The target is the host attachment protein from Gammaproteobacteria.

Target sequence: MPNTWVLVADSSRARIFSADSLTSPLTEFRTLVHPEGRQHEQDITSDLPGSQAGQDGRHHAVSSETDPKKTEAINFAKTISDYLEESINKHSYTRLVVVAAPAFLGLLREHMRPESSKRVTLELNKDLTQHSTDDIRQHLPQRLPDKAS

Starting minibinder sequence: SEEERERLRKIIEEVIRILSEALPEDARAFEKLRNLENLEDVRYLVEFYVKVHGKVPEKVRERLREVLQ

Predicted starting complex, target first:
């Protein structure tokens, strides 16, 4: 069954919508949330007096030269990419619209798998993650693009 | 026909070139036009991109219309 998915994402959250037809409203059905790197930042600050017990036994090397915020954004883009590709294996969508601000859209492009990338019919460089479903729909073409054959 | 697909591909490449010159910050997004398989969708998306990005000069819009006849 042909189905269009719309991904609206930033580095913290990805909202995924479906459209039953090229002119239909959007239905939000999935949200992916990336926990920020709180675990690593909390570990760094755990030497404060009076913190909590159990900080011993840390065996992870400190990630010293990598920007933690960029690393977490890359990890989230990979999580989103894996979800999109797995969903193709389940035949969940045939067309994909991608909406994200330029920096995160670039990360999504770098990590999107080939079968998912082939289904992208529209990319929009806007951060709409805080918008209502109806507002998001209005930022898209009235007729969503078709990858018909 | 294969001839129609090749003509579509040439039209898409020219459209991408024109749009990317006019809107260089969005050039990577225009590359996805290569995934479209019919001219009507290409025309519709070009119209959408011109509308949503605003300040596309009339001369550029005329060039796009000529390519997309």
């Amino acid at each position: 069954m042909p189905n269009t998915w719309v991904l609206v994402a930033d580095s913290s959250r990805a909202r995924i919508f479906s459209a039953d037809s090229l002119t239909s409203p959007l239905t939000e059905f999935r949200t992916l949330v990336h926990p920020e790197g709180r675990q690593h930042e909390q570990d760094i600050t755990s030497d404060l007096p009076g913190s909590q017990a159990g900080q011993d036994g840390r065996h992870h090397a400190v990630s010293s030269e990598t920007d933690p915020k960029k690393t977490e954004a890359i990890n989230f883009a990979k999580t989103i990419s894996d979800y999109l590709e797995e969903s193709i294996n389940k035949h969940s969508y045939t067309r994909l619209v991608v909406v994200a601000a330029p920096a995160f859209l670039g990360l999504l492009r770098e990590h999107m798998r080939p079968e998912s990338s082939k289904r992208v019919t529209l990319e929009l460089n806007k951060d709409l993650t805080q918008h209502s479903t109806d507002d998001i729909r209005q930022h898209l073409p009235q007729r969503l693009p078709d990858k018909a054959s | 026909s294969e001839e129609e697909r090749e003509r579509l591909r040439k039209i898409i490449e020219e459209v991408i070139r024109i749009l990317s010159e006019a809107l260089p910050e969005d050039a990577r997004a225009f590359e996805k036009l290569r995934n479209l398989e019919n001219l009507e969708d290409v025309r519709y998306l070009v119209e959408f991109y011109v509308k949503v990005h605003g300040k596309v000069p009339e001369k550029v819009r005329e060039r796009l219309r000529e390519v997309l006849q």

All structures here are computed, so every effect on binding is a prediction rather than a measurement.

Q: Tyr49, in the binder's third helix, rests against target Leu122 and hydrogen-bonds to the backbone of target Glu123. True or false: Y49R is predicted to cost the binder some of its binding.

A: True, predicted binding falls far below that of the starting design, which remains the running best. No reliable bound arrangement emerges. Arginine can donate hydrogen bonds, but its flexible, charged side chain is probably a poor substitute for an aromatic ring against leucine.

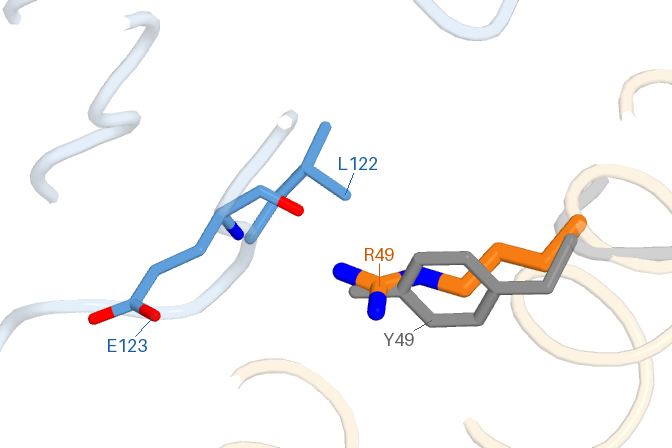
Y49R is overlaid on the earlier pose near target Leu122 and Glu123, with the old side chain gray, the new one orange and target residues blue. Throughout, dashed lines are the polar contacts of just the one model drawn; the text counts only contacts that most of the models share.

Q: Consider Y49I, which replaces the same tyrosine beside target Leu122 and Glu123. Does it raise, lower or preserve predicted binding?

A: It lowers predicted binding sharply, leaving the binder's placement uncertain. Isoleucine is hydrophobic but short and lacks a hydroxyl, so this site may need tyrosine's combination of reach, flat surface and hydrogen bonding.

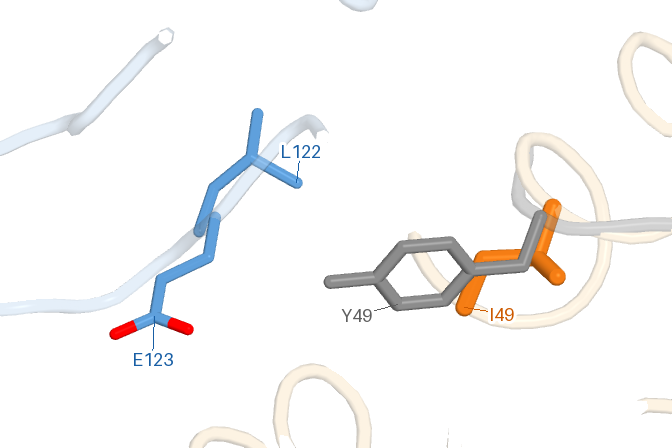
Y49I is overlaid on the earlier pose beside target Leu122 and Glu123.

Q: Ala29, in the binder's second helix, sits against target Glu123. Is the A29N version expected to be a better binder than the running best?

A: No, it is predicted to be a far poorer binder, with no dependable docking. The space around alanine's methyl group may be too tight for an amide.

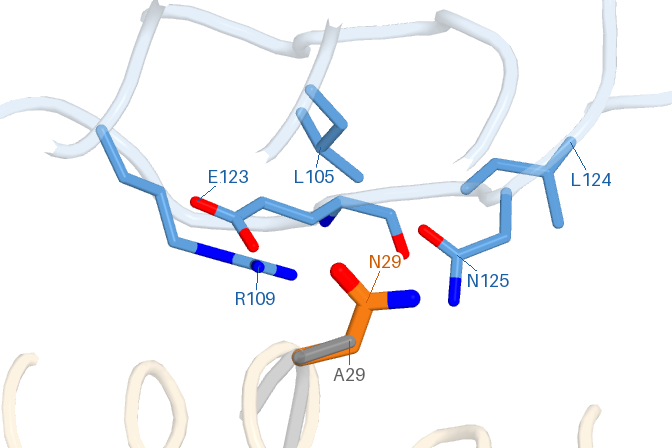
A29N is superimposed on the earlier pose among target Leu105, Arg109, Glu123, Leu124 and Asn125.

Q: Phe48, in the binder's third helix, nestles against target Leu124, His139, Leu140 and Pro141. Predict the outcome of F48T on complex formation.

A: Complex formation is predicted to be disfavored, and the binder cannot be placed reliably. Threonine is probably too small and polar to cover this largely hydrophobic patch.

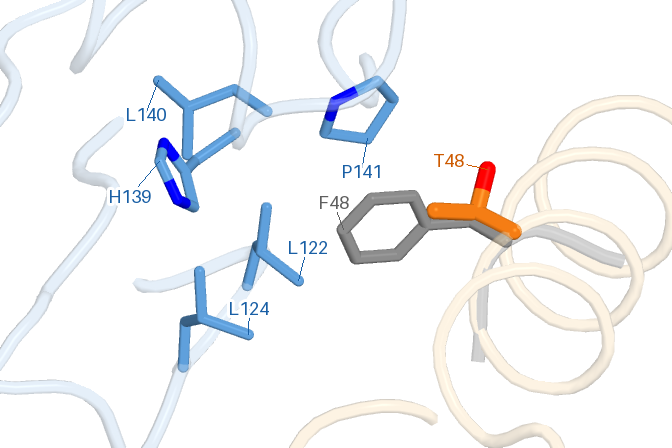
F48T is overlaid on the earlier pose with target Leu122, Leu124, His139, Leu140 and Pro141.

Q: True or false: F48M, which puts methionine in place of that ring against target Leu124, His139, Leu140 and Pro141, is expected to weaken binding.

A: True, the predicted loss is large, and no convincing complex forms. Methionine is hydrophobic, which suggests that the ring's shape and rigidity matter too.

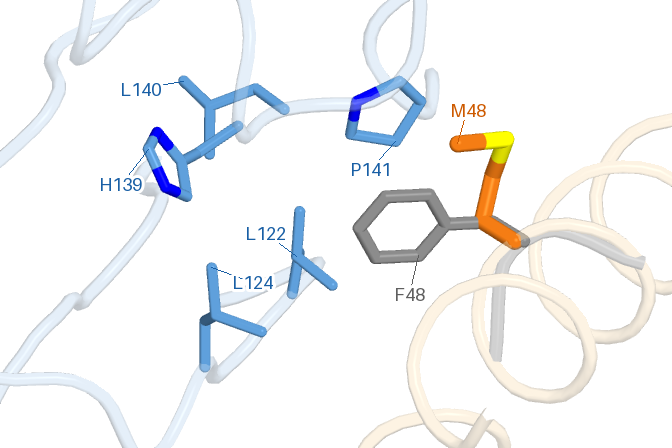
F48M is superimposed on the earlier pose with target Leu122, Leu124, His139, Leu140 and Pro141.

Q: Consider A29R, at the binder alanine that touches target Glu123. Does it raise, lower or preserve modelled binding?

A: It greatly lowers modelled binding, and the docking is uncertain. Arginine could in principle pair with the glutamate but, like asparagine, probably needs more room than this position offers.

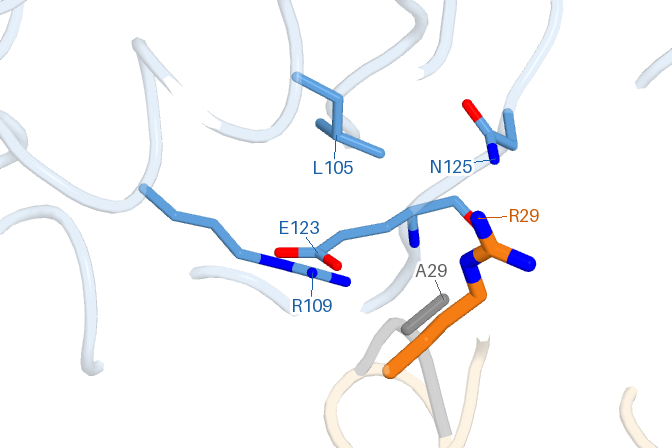
A29R is shown with target Leu105, Arg109, Glu123 and Asn125.

Q: F48Y adds a hydroxyl to the binder ring that lies on target Leu124, His139, Leu140 and Pro141. Is this version predicted to bind better than the running best?

A: No, it is predicted to bind far more poorly, without a well-defined placement. The hydroxyl may crowd the site or be buried without a partner. Together, the substitutions here suggest a close fit to phenylalanine.

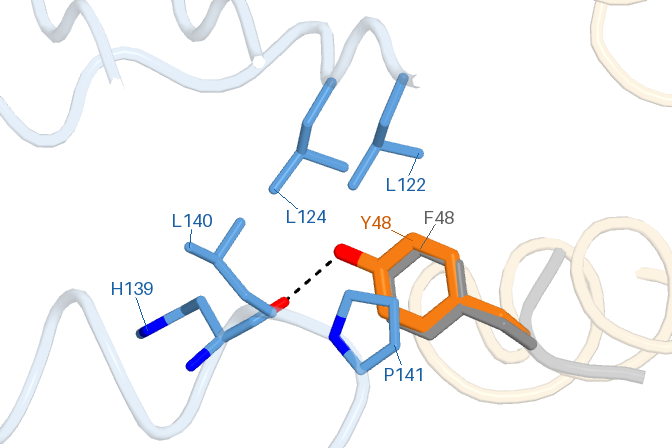
F48Y is shown with target Leu122, Leu124, His139, Leu140 and Pro141.

Q: Leu36, in the loop between the binder's second and third helices, makes no consistent contact with the target. Predict the outcome of L36H on complex formation.

A: It is predicted to leave complex formation about the same, and is not carried forward. His36 leans on target Thr121 and hydrogen-bonds to its backbone. Binder Glu31 gains packing and a salt bridge with target Arg109, while binder Lys32 brings its positive charge near that arginine. These gains and costs may cancel.

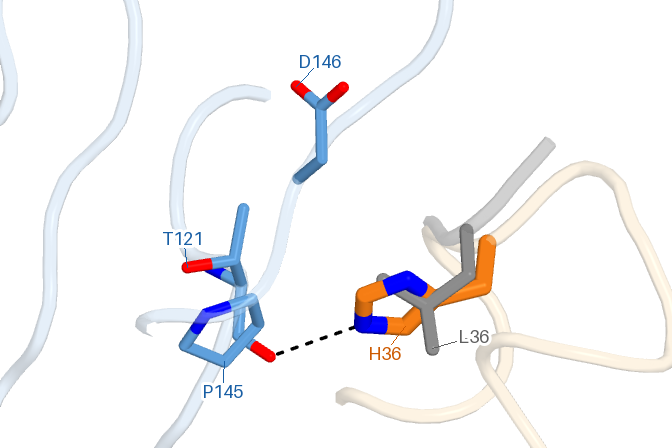
L36H is shown with target Thr121, Pro145 and Asp146.

Q: Leu45, in the binder's third helix, presses against target Pro145. True or false: L45K would reduce predicted binding.

A: True, much of the predicted binding is lost, along with any trustworthy placement. Proline's ring offers a nonpolar surface, where lysine's charge would likely go uncompensated.

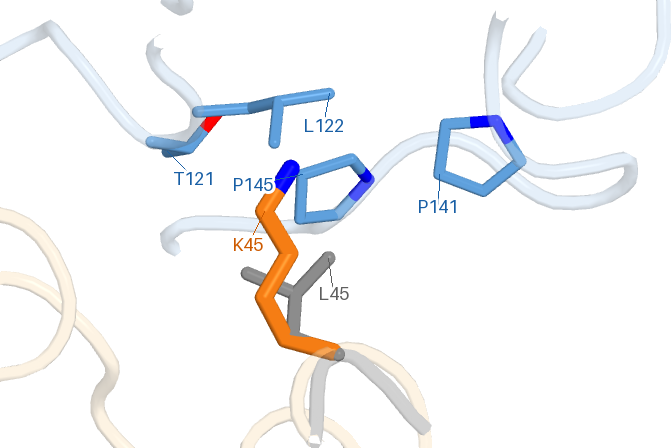
L45K is overlaid on the earlier pose near target Thr121, Leu122, Pro141 and Pro145.

Q: Consider L45F, at the same binder contact with target Pro145. Does it raise, lower or preserve computed binding?

A: It lowers computed binding steeply, and the complex is poorly defined. Hydrophobicity alone seems insufficient, as the larger, flat ring may not fit where branched leucine does.

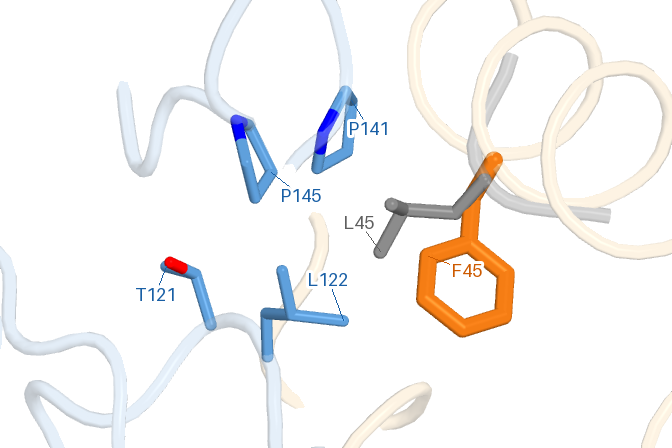
L45F is superimposed on the earlier pose near target Thr121, Leu122, Pro141 and Pro145.

Q: A29S adds a hydroxyl to the binder alanine lying against target Glu123. Is this version expected to be a better binder than the running best?

A: Yes, it is predicted to be the better binder and becomes the running best. Ser29 keeps the packing and hydrogen-bonds to target Arg109 and Glu123. Serine seems small enough to fit where asparagine and arginine do not, while offering these charged neighbors a polar partner.

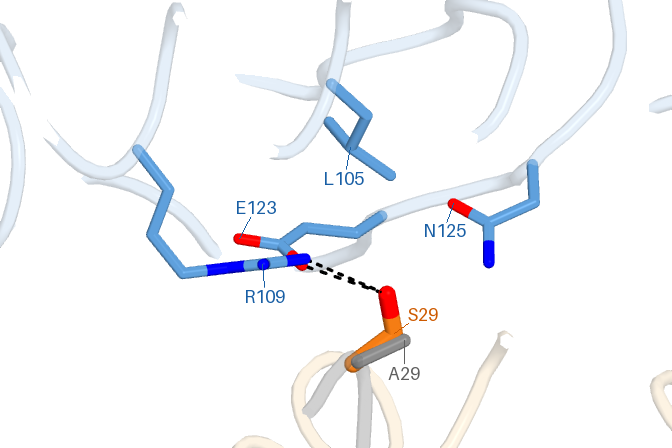
A29S is shown with target Leu105, Arg109, Glu123 and Asn125.

Q: Glu25, in the binder's second helix, hydrogen-bonds through its backbone to target Asn125. Predict the outcome of adding E25V to the running best.

A: Complex formation is predicted to be strongly disfavored, with no reliable docking, so Glu25 stays. A backbone contact does not readily explain this. Valine branches close to the backbone and favors helices less, so it may disturb the local structure.

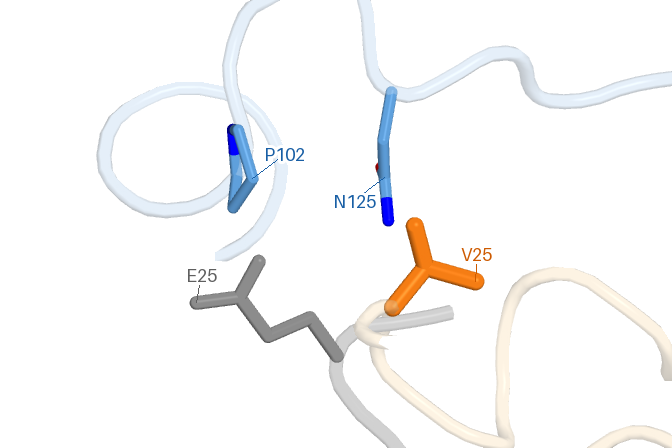
E25V is overlaid on the earlier pose beside target Pro102 and Asn125.

Q: Tyr44, in the binder's third helix, lies on target Pro141 and hydrogen-bonds to the backbone of target Gln142 and Arg143. True or false: Y44L is predicted to cost some binding.

A: False; predicted binding improves, and Y44L joins A29S in the running best. Leu44 fits against target Pro141 and Arg143. Binder Lys32 gains a hydrogen bond to target Ser117, while binder Asn35 bonds to that serine's backbone and touches target Lys118. Binder Glu25 loses its hydrogen bond to target Asn125, and binder Asp26 and Val52 lose their packing on target Asn125 and Leu124, respectively. The smaller side chain may let the binder settle more favorably overall.

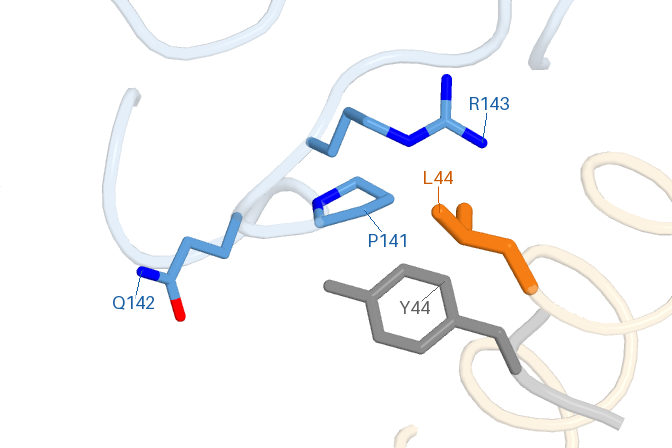
Y44L is shown with target Pro141, Gln142 and Arg143.

Q: Consider L45S, replacing the binder leucine that meets target Pro145. Does it raise, lower or preserve predicted binding?

A: It lowers predicted binding greatly and is dropped. The binder docks differently, with Ser45 hydrogen-bonding to the backbone of target Val33. Serine probably offers too little nonpolar surface to hold the original arrangement. With lysine and phenylalanine, this points to a need for both leucine's size and its hydrophobicity.

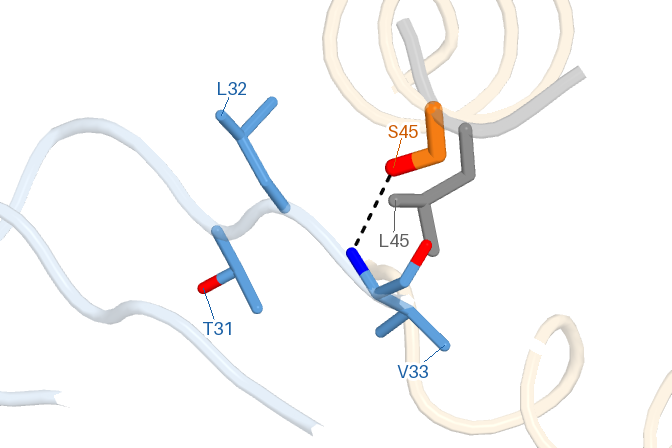
L45S is shown near target Thr31, Leu32 and Val33, with the old binder overlaid on the new pose.

Q: Asp26, in the binder's second helix, now only grazes target Asn125. Is the D26E version predicted to be a better binder than the running best?

A: Yes, it is predicted to bind better, and D26E is carried forward. Glu26 hydrogen-bonds to target Asn125, probably because its extra methylene provides the reach. Binder Lys32 also trades its hydrogen bond to target Ser117 for a salt bridge with target Glu123, though it comes close to the positive target Arg109.

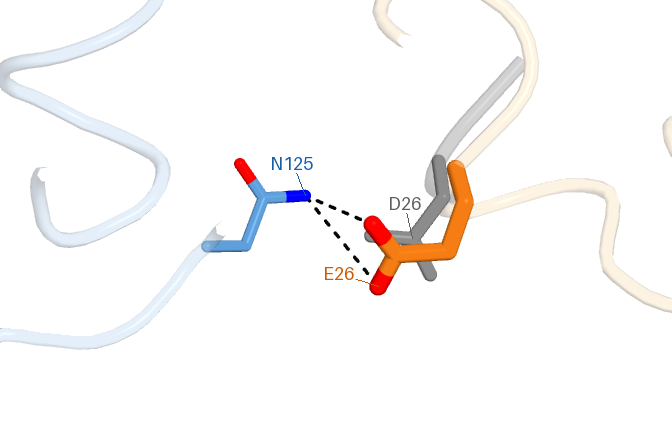
D26E is shown with target Asn125.

Q: Asp41, in the binder's third helix, forms a salt bridge with target Arg143, touches target Pro145 and Asp146, and hydrogen-bonds to the latter's backbone. Predict the outcome of D41T on complex formation.

A: Complex formation is predicted to be favored, and D41T is kept. Thr41 gives up the salt bridge but retains the contact with target Pro145 and the bond to the Asp146 backbone. Binder Glu37 gains a backbone-to-backbone hydrogen bond with target Lys147. A neutral side chain may sit more comfortably beside the acidic Asp146, and threonine's methyl group may suit the proline.

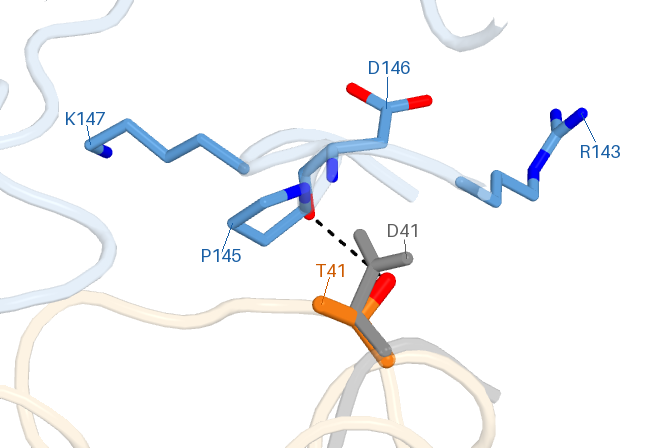
D41T is shown with target Arg143, Pro145, Asp146 and Lys147.

The best design overall combines D26E, A29S, D41T and Y44L. It is predicted to bind far better than the starting design, and its interface is modelled with confidence.

Final sequence: SEEERERLRKIIEEVIRILSEALPEEARSFEKLRNLENLETVRLLVEFYVKVHGKVPEKVRERLREVLQ

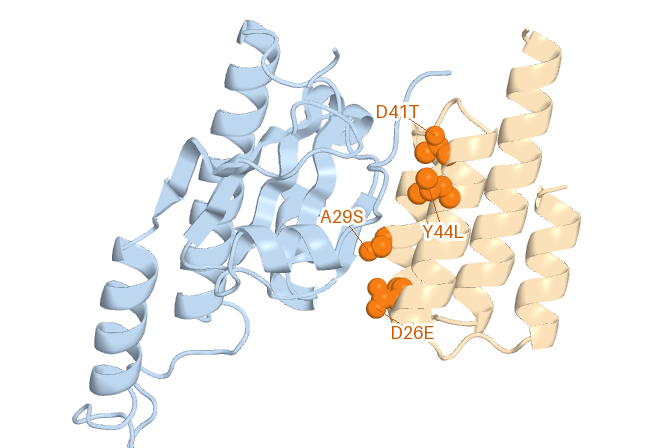
The whole final complex shows the target in pale blue and the binder in pale orange, with the D26E, A29S, D41T and Y44L side chains as orange spheres.

Against this target, the predictions favor a closely fitted hydrophobic face on the binder's third helix. Phe48 covers target Leu122, Leu124, His139, Leu140 and Pro141, Tyr49 meets target Leu122, and Leu45 meets target Pro145. Alongside them, neutral threonine is preferred to aspartate at binder position 41.

On the binder's second helix, the predictions favor a small hydrogen-bonding side chain at position 29, where serine engages target Arg109 and Glu123. Binder Lys32 and the loop residue Glu37 add salt bridges to target Glu123 and Lys147, respectively, and binder Asn35 bonds to the target backbone, although no trial varies these residues. Glutamate at binder position 26 and leucine at 44 are also favored, but neither shows a steady target contact in the final model, so their roles are less certain.

The predictions argue against larger side chains at binder position 29, valine at 25, and charged replacements at 45 or 49. Even conservative-looking substitutions on the hydrophobic face, such as F48Y and L45F, carry a large predicted cost.